User: How does this starting nanobody sit on its target, the endodeoxyribonuclease RusA?

Target: MGFKTYKYRLPFKPDTVNSHWIITSRGKALSKEGKQFRKDVQNYIKLYKIYRFVGEIKVRIKLFFKDKRKRDVDNYLKGILDSFNGILWNDDSQIYCLQVTKELSKDNFFEIEIEGTE

Starting design: QVQLQESGGGLVQAGGSLRLSCAASGNILRENSVGWYRQAPGKEREFVAGIKRNGETYYADSVKGRFTISRDNAKNTVYLQMNSLKPEDTAVYYCAVPGEYPGEPTVPYPYWGQGTQVTVSS

Structure prediction before any mutation:
């Protein structure tokens, strides 16, 4: 049984969980930064040919930053996963393995790779 | 490697118009989806507009109704017509080819252009 693997590169700086949500009198809401990140990512990803996985998947996220500032890689997961839920997969519960790495780069961007069995 | 070249930027008064062009070698703009994004000084990049190879278009909320993306297959060129420009539209504008997926093991490769400066004065 072979795996299908699809990889996407997004030219937007990864958004942290701390900047993605705000607390309001009515509970948690998406911040201005979070709304912008989600809109940018969702509009951009539509320009790819998309395969939406309906089964169990492995997701690999690579974060690329221009500087060596200390960063907790897990802080970037929620913003990215929320942006693709319902687009690259149906529900986050399909993810049986999630990997994230960070790397130094000339630019701020990220990649997402999705792998699943047929 | 393929390079994208943006042109058509400049200085314009608020309320004015500019038409940006995106050119590349070969048929890459004809055969692929094309997007525009922009980056203002001190700000992060943001999506502006996109056109799929089937002609379907998408716009950021901030530019809907003012900007129109189009493709001229005869000239192998993608355009961004920008009307009713505002000072907040001031940025370097980039075109991009996000790449192709799925059905192939090929990794998508977004191509970034060098950008064209748009400055909107009040």
């Amino acid at each position: 049984m072979g795996f299908k693997t699809y990889k996407y590169r997004l030219p937007f700086k990864p958004d942290t969980v701390n900047s993605h949500w705000i607390i309001t009198s009515r509970g948690k809401a998406l911040s201005k930064e979070g709304k912008q990140f989600r809109k940018d990512v969702q509009n951009y990803i539509k320009l790819y040919k998309i395969y939406r996985f309906v089964g169990e998947i492995k997701v690999r996220i690579k974060l690329f930053f221009k500087d060596k500032r200390k960063r907790d890689v897990d802080n970037y997961l929620k913003g990215i996963l929320d942006s693709f839920n319902g687009i690259l997969w149906n529900d986050d519960s399909q993810i049986y393995c999630l990997q994230v790495t960070k790397e130094l780069s000339k630019d701020n961007f990220f990649e997402i790779e999705i792998e699943g069995t047929e | 490697q393929v390079q994208l070249q943006e042109s058509g930027g400049g200085l314009v008064q608020a309320g004015g118009s500019l038409r940006l062009s995106c050119a590349a070698s070969g048929n890459i703009l004809r055969e692929n989806s094309v997007g525009w994004y922009r980056q203002a000084p001190g700000k992060e990049r943001e999506f502006v507009a996109g056109i799929k190879r089937n002609g379907e278009t998408y716009y950021a909320d901030s530019v809907k109704g003012r900007f129109t993306i189009s493709r001229d297959n005869a000239k192998n060129t993608v355009y961004l017509q920008m009307n009713s420009l505002k000072p907040e539209d001031t940025a370097v504008y980039y075109c991009a080819v996000p790449g192709e997926y799925p059905g192939e093991p090929t990794v998508p490769y977004p191509y970034w252009g060098q950008g064209t400066q748009v400055t909107v004065s009040s």

Model: All structures and binding effects here are computed, not measured. Numbering is sequential along each chain, not an antibody scheme.

The nanobody's framework takes part: F47 rests on target F12, D40, N43 and Y44, while E44, R45 and D61 form salt bridges with target K13, D107 and K39. CDR1 and CDR2 meet the end of a target helix, and CDR3 reaches from there to the strand around target Y6 and Y8.

User: Each trial mutates the binder and is compared with the incumbent, the best design so far. What do P102W and P108D do?

Model: The pair is strongly disfavored by the calculation. In CDR3, P102 lies against target Y6 and K49, while P108 has no stable contact. The variant has no reliable pose, and neither mutation can be singled out.

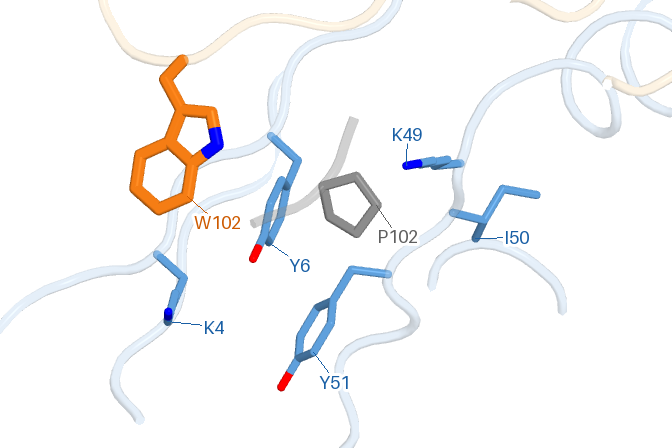
P102W overlaid on the earlier pose near target Y6 and K49, with the old side chain gray, the new orange and target residues blue. Here and below, any dashes link polar atoms that lie close in one sampled model; some don't hold up in repeat predictions, and the text doesn't count them.

User: And Y58G?

Model: It is predicted to bind far worse. This CDR2 tyrosine leans on target K46, and with glycine the pose becomes uncertain. The ring probably provides useful cover for the lysine's hydrocarbon stem.

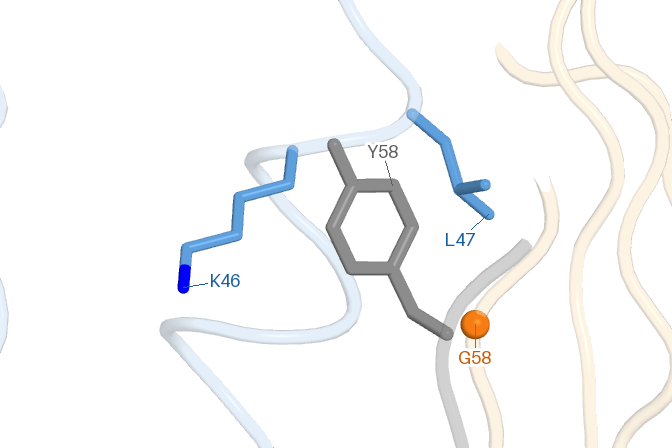
Y58G beside target K46 and L47.

User: What about P105T?

Model: Predicted binding is about unchanged, so the incumbent stays. Unlike the proline, this CDR3 threonine settles on target Y6 and pairs backbones with K7, as does binder V107. Binder F47 and P98 leave target Y44, however, perhaps offsetting the gain.

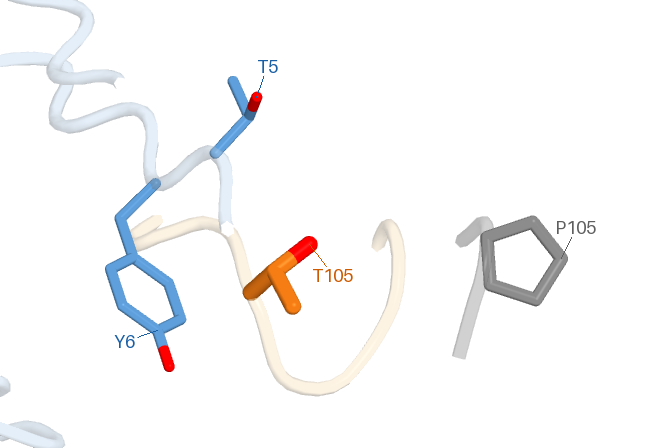
P105T near target T5 and Y6, with the old binder overlaid on the new pose.

User: How do I51V and Y101L fare?

Model: Together they are expected to reduce affinity sharply. CDR2's I51 only grazes target L47, whereas CDR3's Y101 rests on target K7 and Y8. No dependable pose emerges to show which mutation matters.

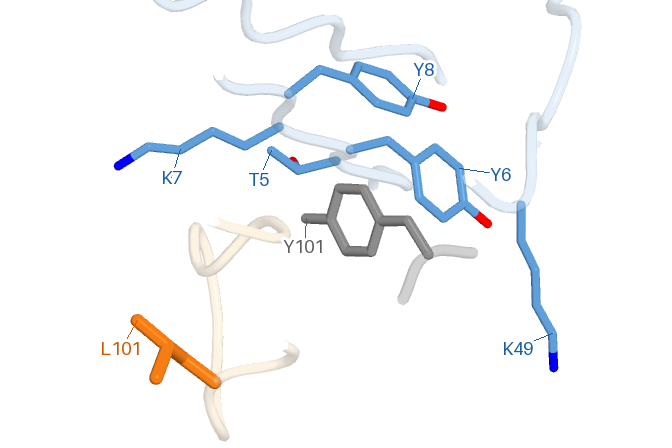
Y101L overlaid on the earlier pose near target K7 and Y8.

User: And Y101N alone?

Model: The calculation strongly disfavors it, and placement is again uncertain. Neither asparagine nor leucine offers a broad ring to lay on target K7 and Y8, which may explain both results.

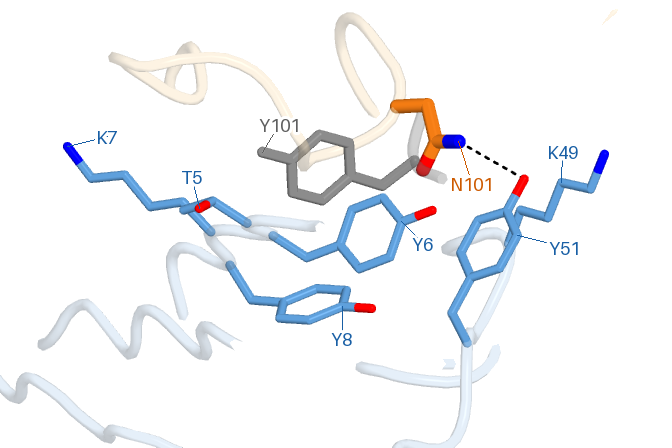
Y101N near target Y6, K7 and Y8.

User: What happens with S33R and P98K?

Model: This variant is predicted to bind much worse. CDR1's S33 hydrogen-bonds to the target L47 backbone, and CDR3's P98 nestles against target Y44, L47 and Y48. Long, positive side chains may suit this lysine-flanked hydrophobic patch poorly, but there is no trustworthy pose to check.

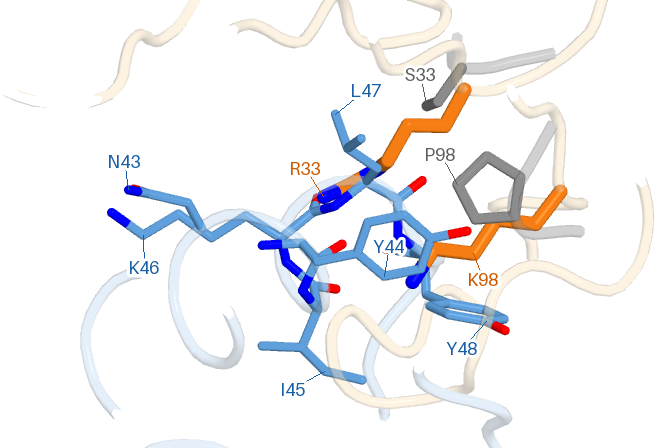
P98K and S33R overlaid on the earlier pose near target Y44, L47 and Y48.

User: What does G103L do?

Model: A large drop in affinity is expected, with no clear pose. G103 only brushes target Y6, so contacts explain little. CDR3 may need glycine's flexibility here.

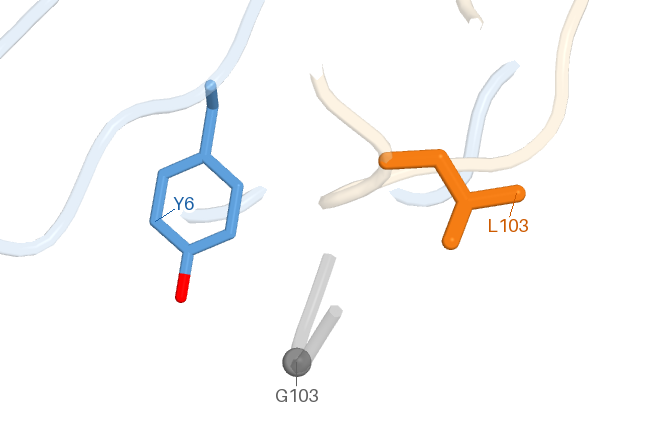
G103L overlaid on the earlier pose beside target Y6.

User: How about P98H with G99V?

Model: The pair is strongly favored by the calculation and becomes the incumbent. H98 keeps proline's packing against target Y44, L47 and Y48, and hydrogen-bonds to Y48 through its side chain instead of its backbone. V99, like the glycine, hardly reaches Y48. Binder E44 and E100 gain hydrogen bonds to target N108 and the K49 backbone. A polar ring plausibly suits these tyrosines, though the credit cannot be divided.

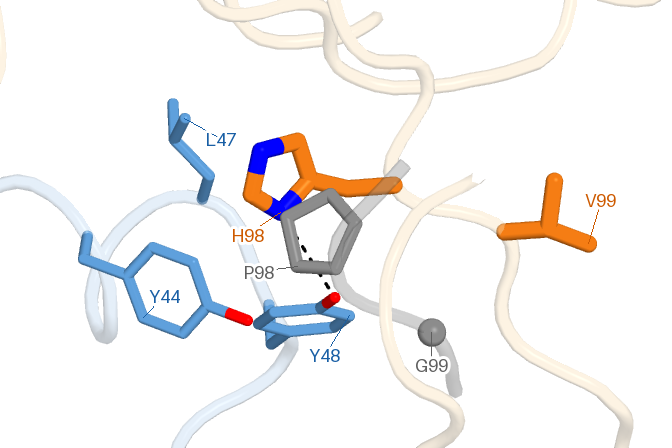
P98H and G99V beside target Y44, L47 and Y48.

User: And P108F?

Model: It is expected to enhance affinity, so the new incumbent carries it along with H98 and V99. The CDR3 proline offers just a backbone hydrogen bond to target Y48. Phenylalanine packs among target Y6, Y8, Y48 and Y51 and pairs backbones with K7 and R9, while binder E100 engages target Y51. Both the packing and the backbone NH, which proline lacks, probably help.

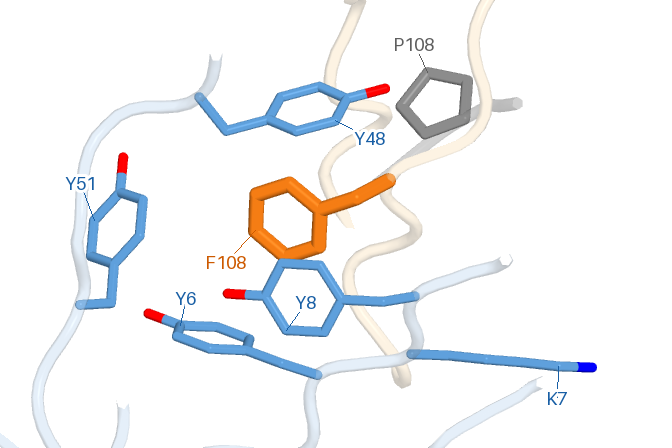
P108F among target Y6, Y8, Y48 and Y51.

User: What about F108I?

Model: The calculation has no real preference, and F108 stays. Isoleucine keeps the same tyrosine contacts and backbone pairing, suggesting that a ring is optional.

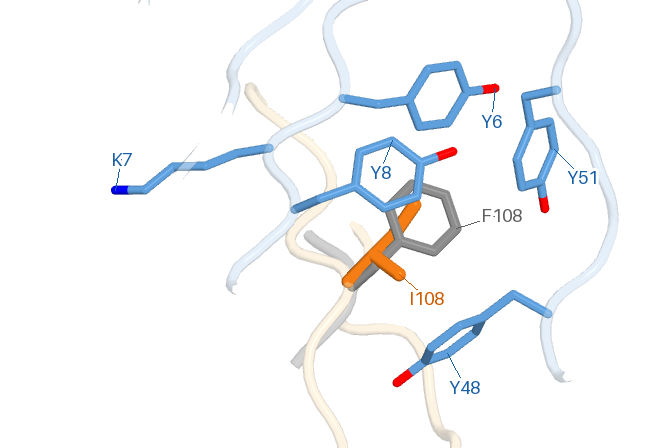
F108I among target Y6, Y8, Y48 and Y51.

User: And V34E with F108M?

Model: Expected affinity is about level, leaving the incumbent in place. Methionine reproduces phenylalanine's contacts. CDR1 position 34 only skims target L47 as either residue, perhaps explaining why a charge is tolerated.

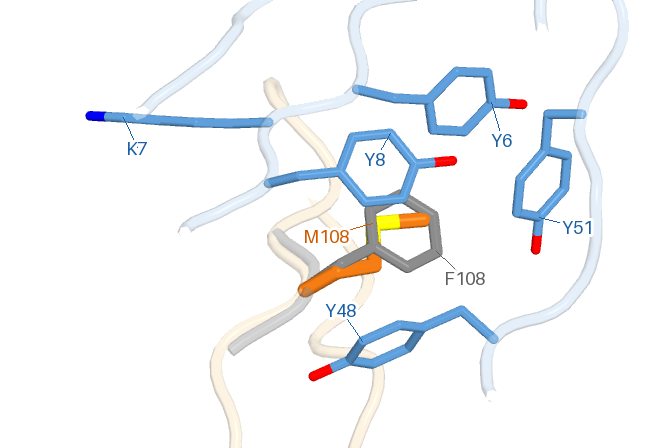
F108M among target Y6, Y8, Y48 and Y51.

User: How do F108P and P110A compare?

Model: Together they are predicted to bind worse. Proline still touches target Y8 and Y48 but gives up Y6, Y51 and the backbone pairing. Shortening CDR3's P110 to alanine also loosens contact with target Y44, so either mutation could contribute.

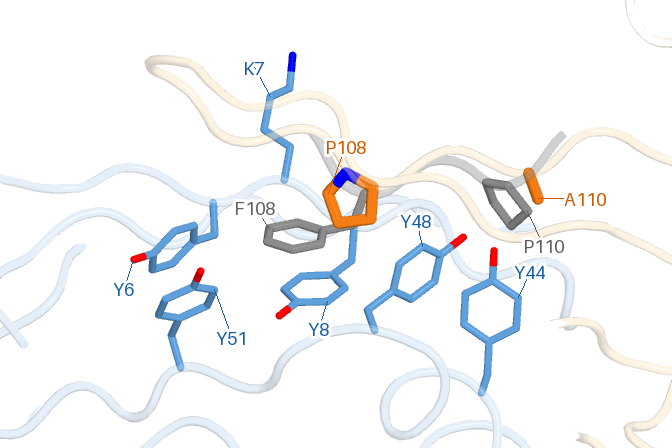
F108P and P110A near target Y8, Y44 and Y48.

User: What about F108L with Y109H?

Model: Little change in affinity is predicted, and neither is kept. Leucine retains the backbone pairing but misses target Y51. Next to it, histidine trades tyrosine's hydrogen bonds with target K7 and E111 for one with R9.

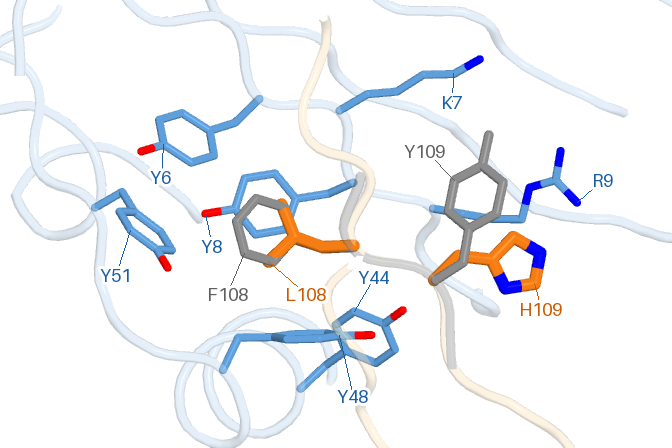
F108L and Y109H near target K7, Y8, R9 and Y48.

User: And F108L alone?

Model: It is neither favored nor disfavored by the calculation. Leucine packs against target Y6, Y8 and Y48 and pairs with the K7 backbone. Its losses at target Y51 and R9 appear tolerable.

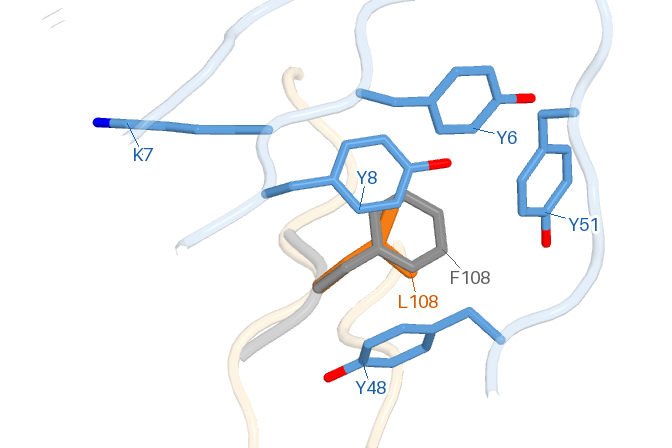
F108L beside target Y6, Y8 and Y48.

User: What does S33T do?

Model: It is expected to reduce affinity. Threonine keeps serine's packing and hydrogen bond at target L47, but binder V99 and Y109 lose their bonds to target Y48, and P110 leaves target Y44. Despite new contacts from binder F47 and K52, the extra methyl may nudge CDR3 out of place.

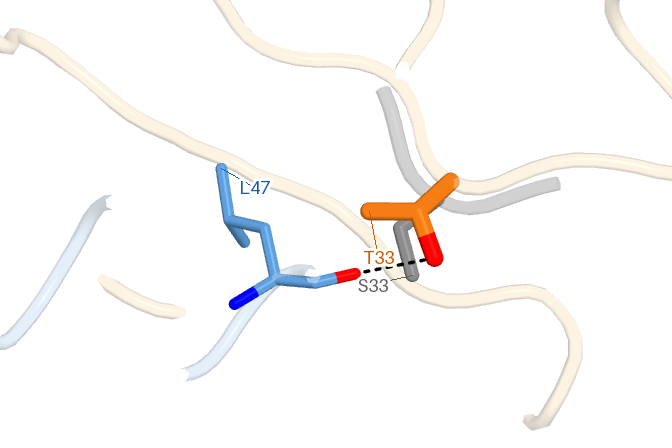
S33T beside target L47.

User: And V99S?

Model: The variant is predicted to bind about as well, so V99 remains. Both residues reach target Y48 through their backbone, which probably makes the side chain secondary.

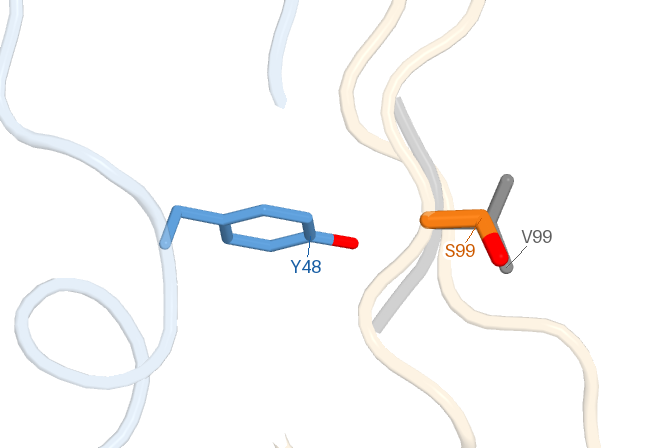
V99S beside target Y48.

User: How about Y59M?

Model: No appreciable shift in affinity is expected. This CDR2 tyrosine only grazes target N43, and methionine makes no lasting contact, so little seems at stake.

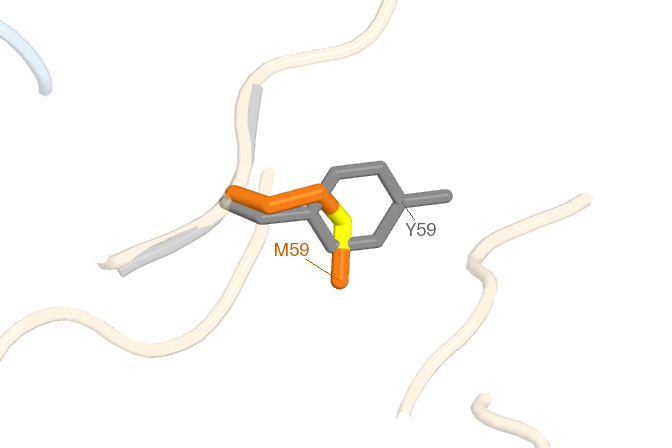
Y59M, with no target residue close enough to draw.

User: What about F108R with Y109I?

Model: The calculation rates the pair about even with the incumbent. Arginine keeps the backbone pairing, packs against target Y6, Y8 and Y48, and hydrogen-bonds to Y8 and the K49 backbone. Its long stem probably stands in for a hydrophobic side chain. Isoleucine still rests on target R9 but loses tyrosine's hydrogen bonds.

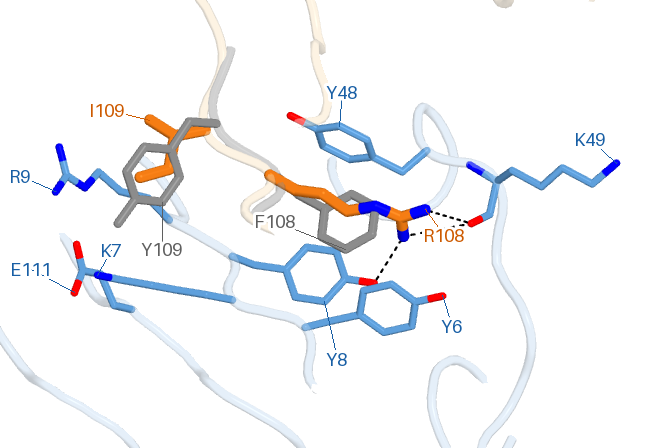
F108R and Y109I near target Y6, Y8, R9 and Y48.

User: Which design is best overall?

Model: The one carrying P98H, G99V and P108F. It is predicted to bind far better than the start, with a confidently modelled interface.

Final design: QVQLQESGGGLVQAGGSLRLSCAASGNILRENSVGWYRQAPGKEREFVAGIKRNGETYYADSVKGRFTISRDNAKNTVYLQMNSLKPEDTAVYYCAVHVEYPGEPTVFYPYWGQGTQVTVSS

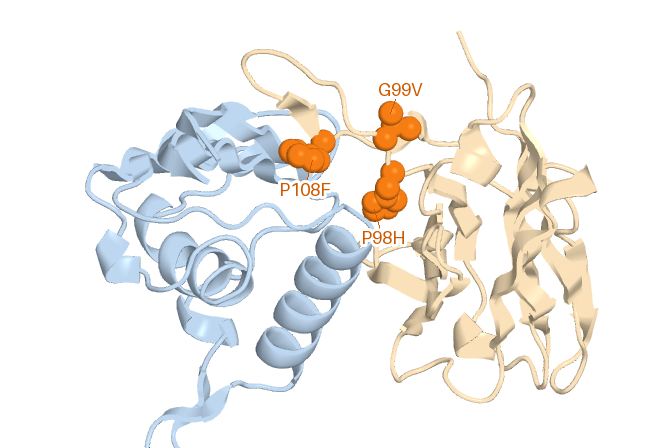
The final complex, with the target pale blue, the binder pale orange and the changed side chains as orange spheres.

User: What does this target want from a binder?

Model: The predictions favor a CDR3 that pairs with the target strand at K7 and R9 while packing against target Y6, Y8 and Y48. Binder position 108 does this with a sizable side chain and a free backbone NH: phenylalanine, isoleucine and leucine are comparable, as are methionine and arginine in paired mutations.

At target Y44, L47 and Y48, the predictions favor binder H98, introduced with V99, and a small serine at 33. Binder Y58 supplies a ring against target K46. Framework F47 and the salt bridges from R45 and D61 persist, though no trial tests them. Binder positions 59, 99 and 109 appear more tolerant.

The calculation argues against proline at 108, threonine at 33 and glycine at 58. It also disfavors Y101N, G103L and the S33R and P98K pair, although these are tested only in the starting design.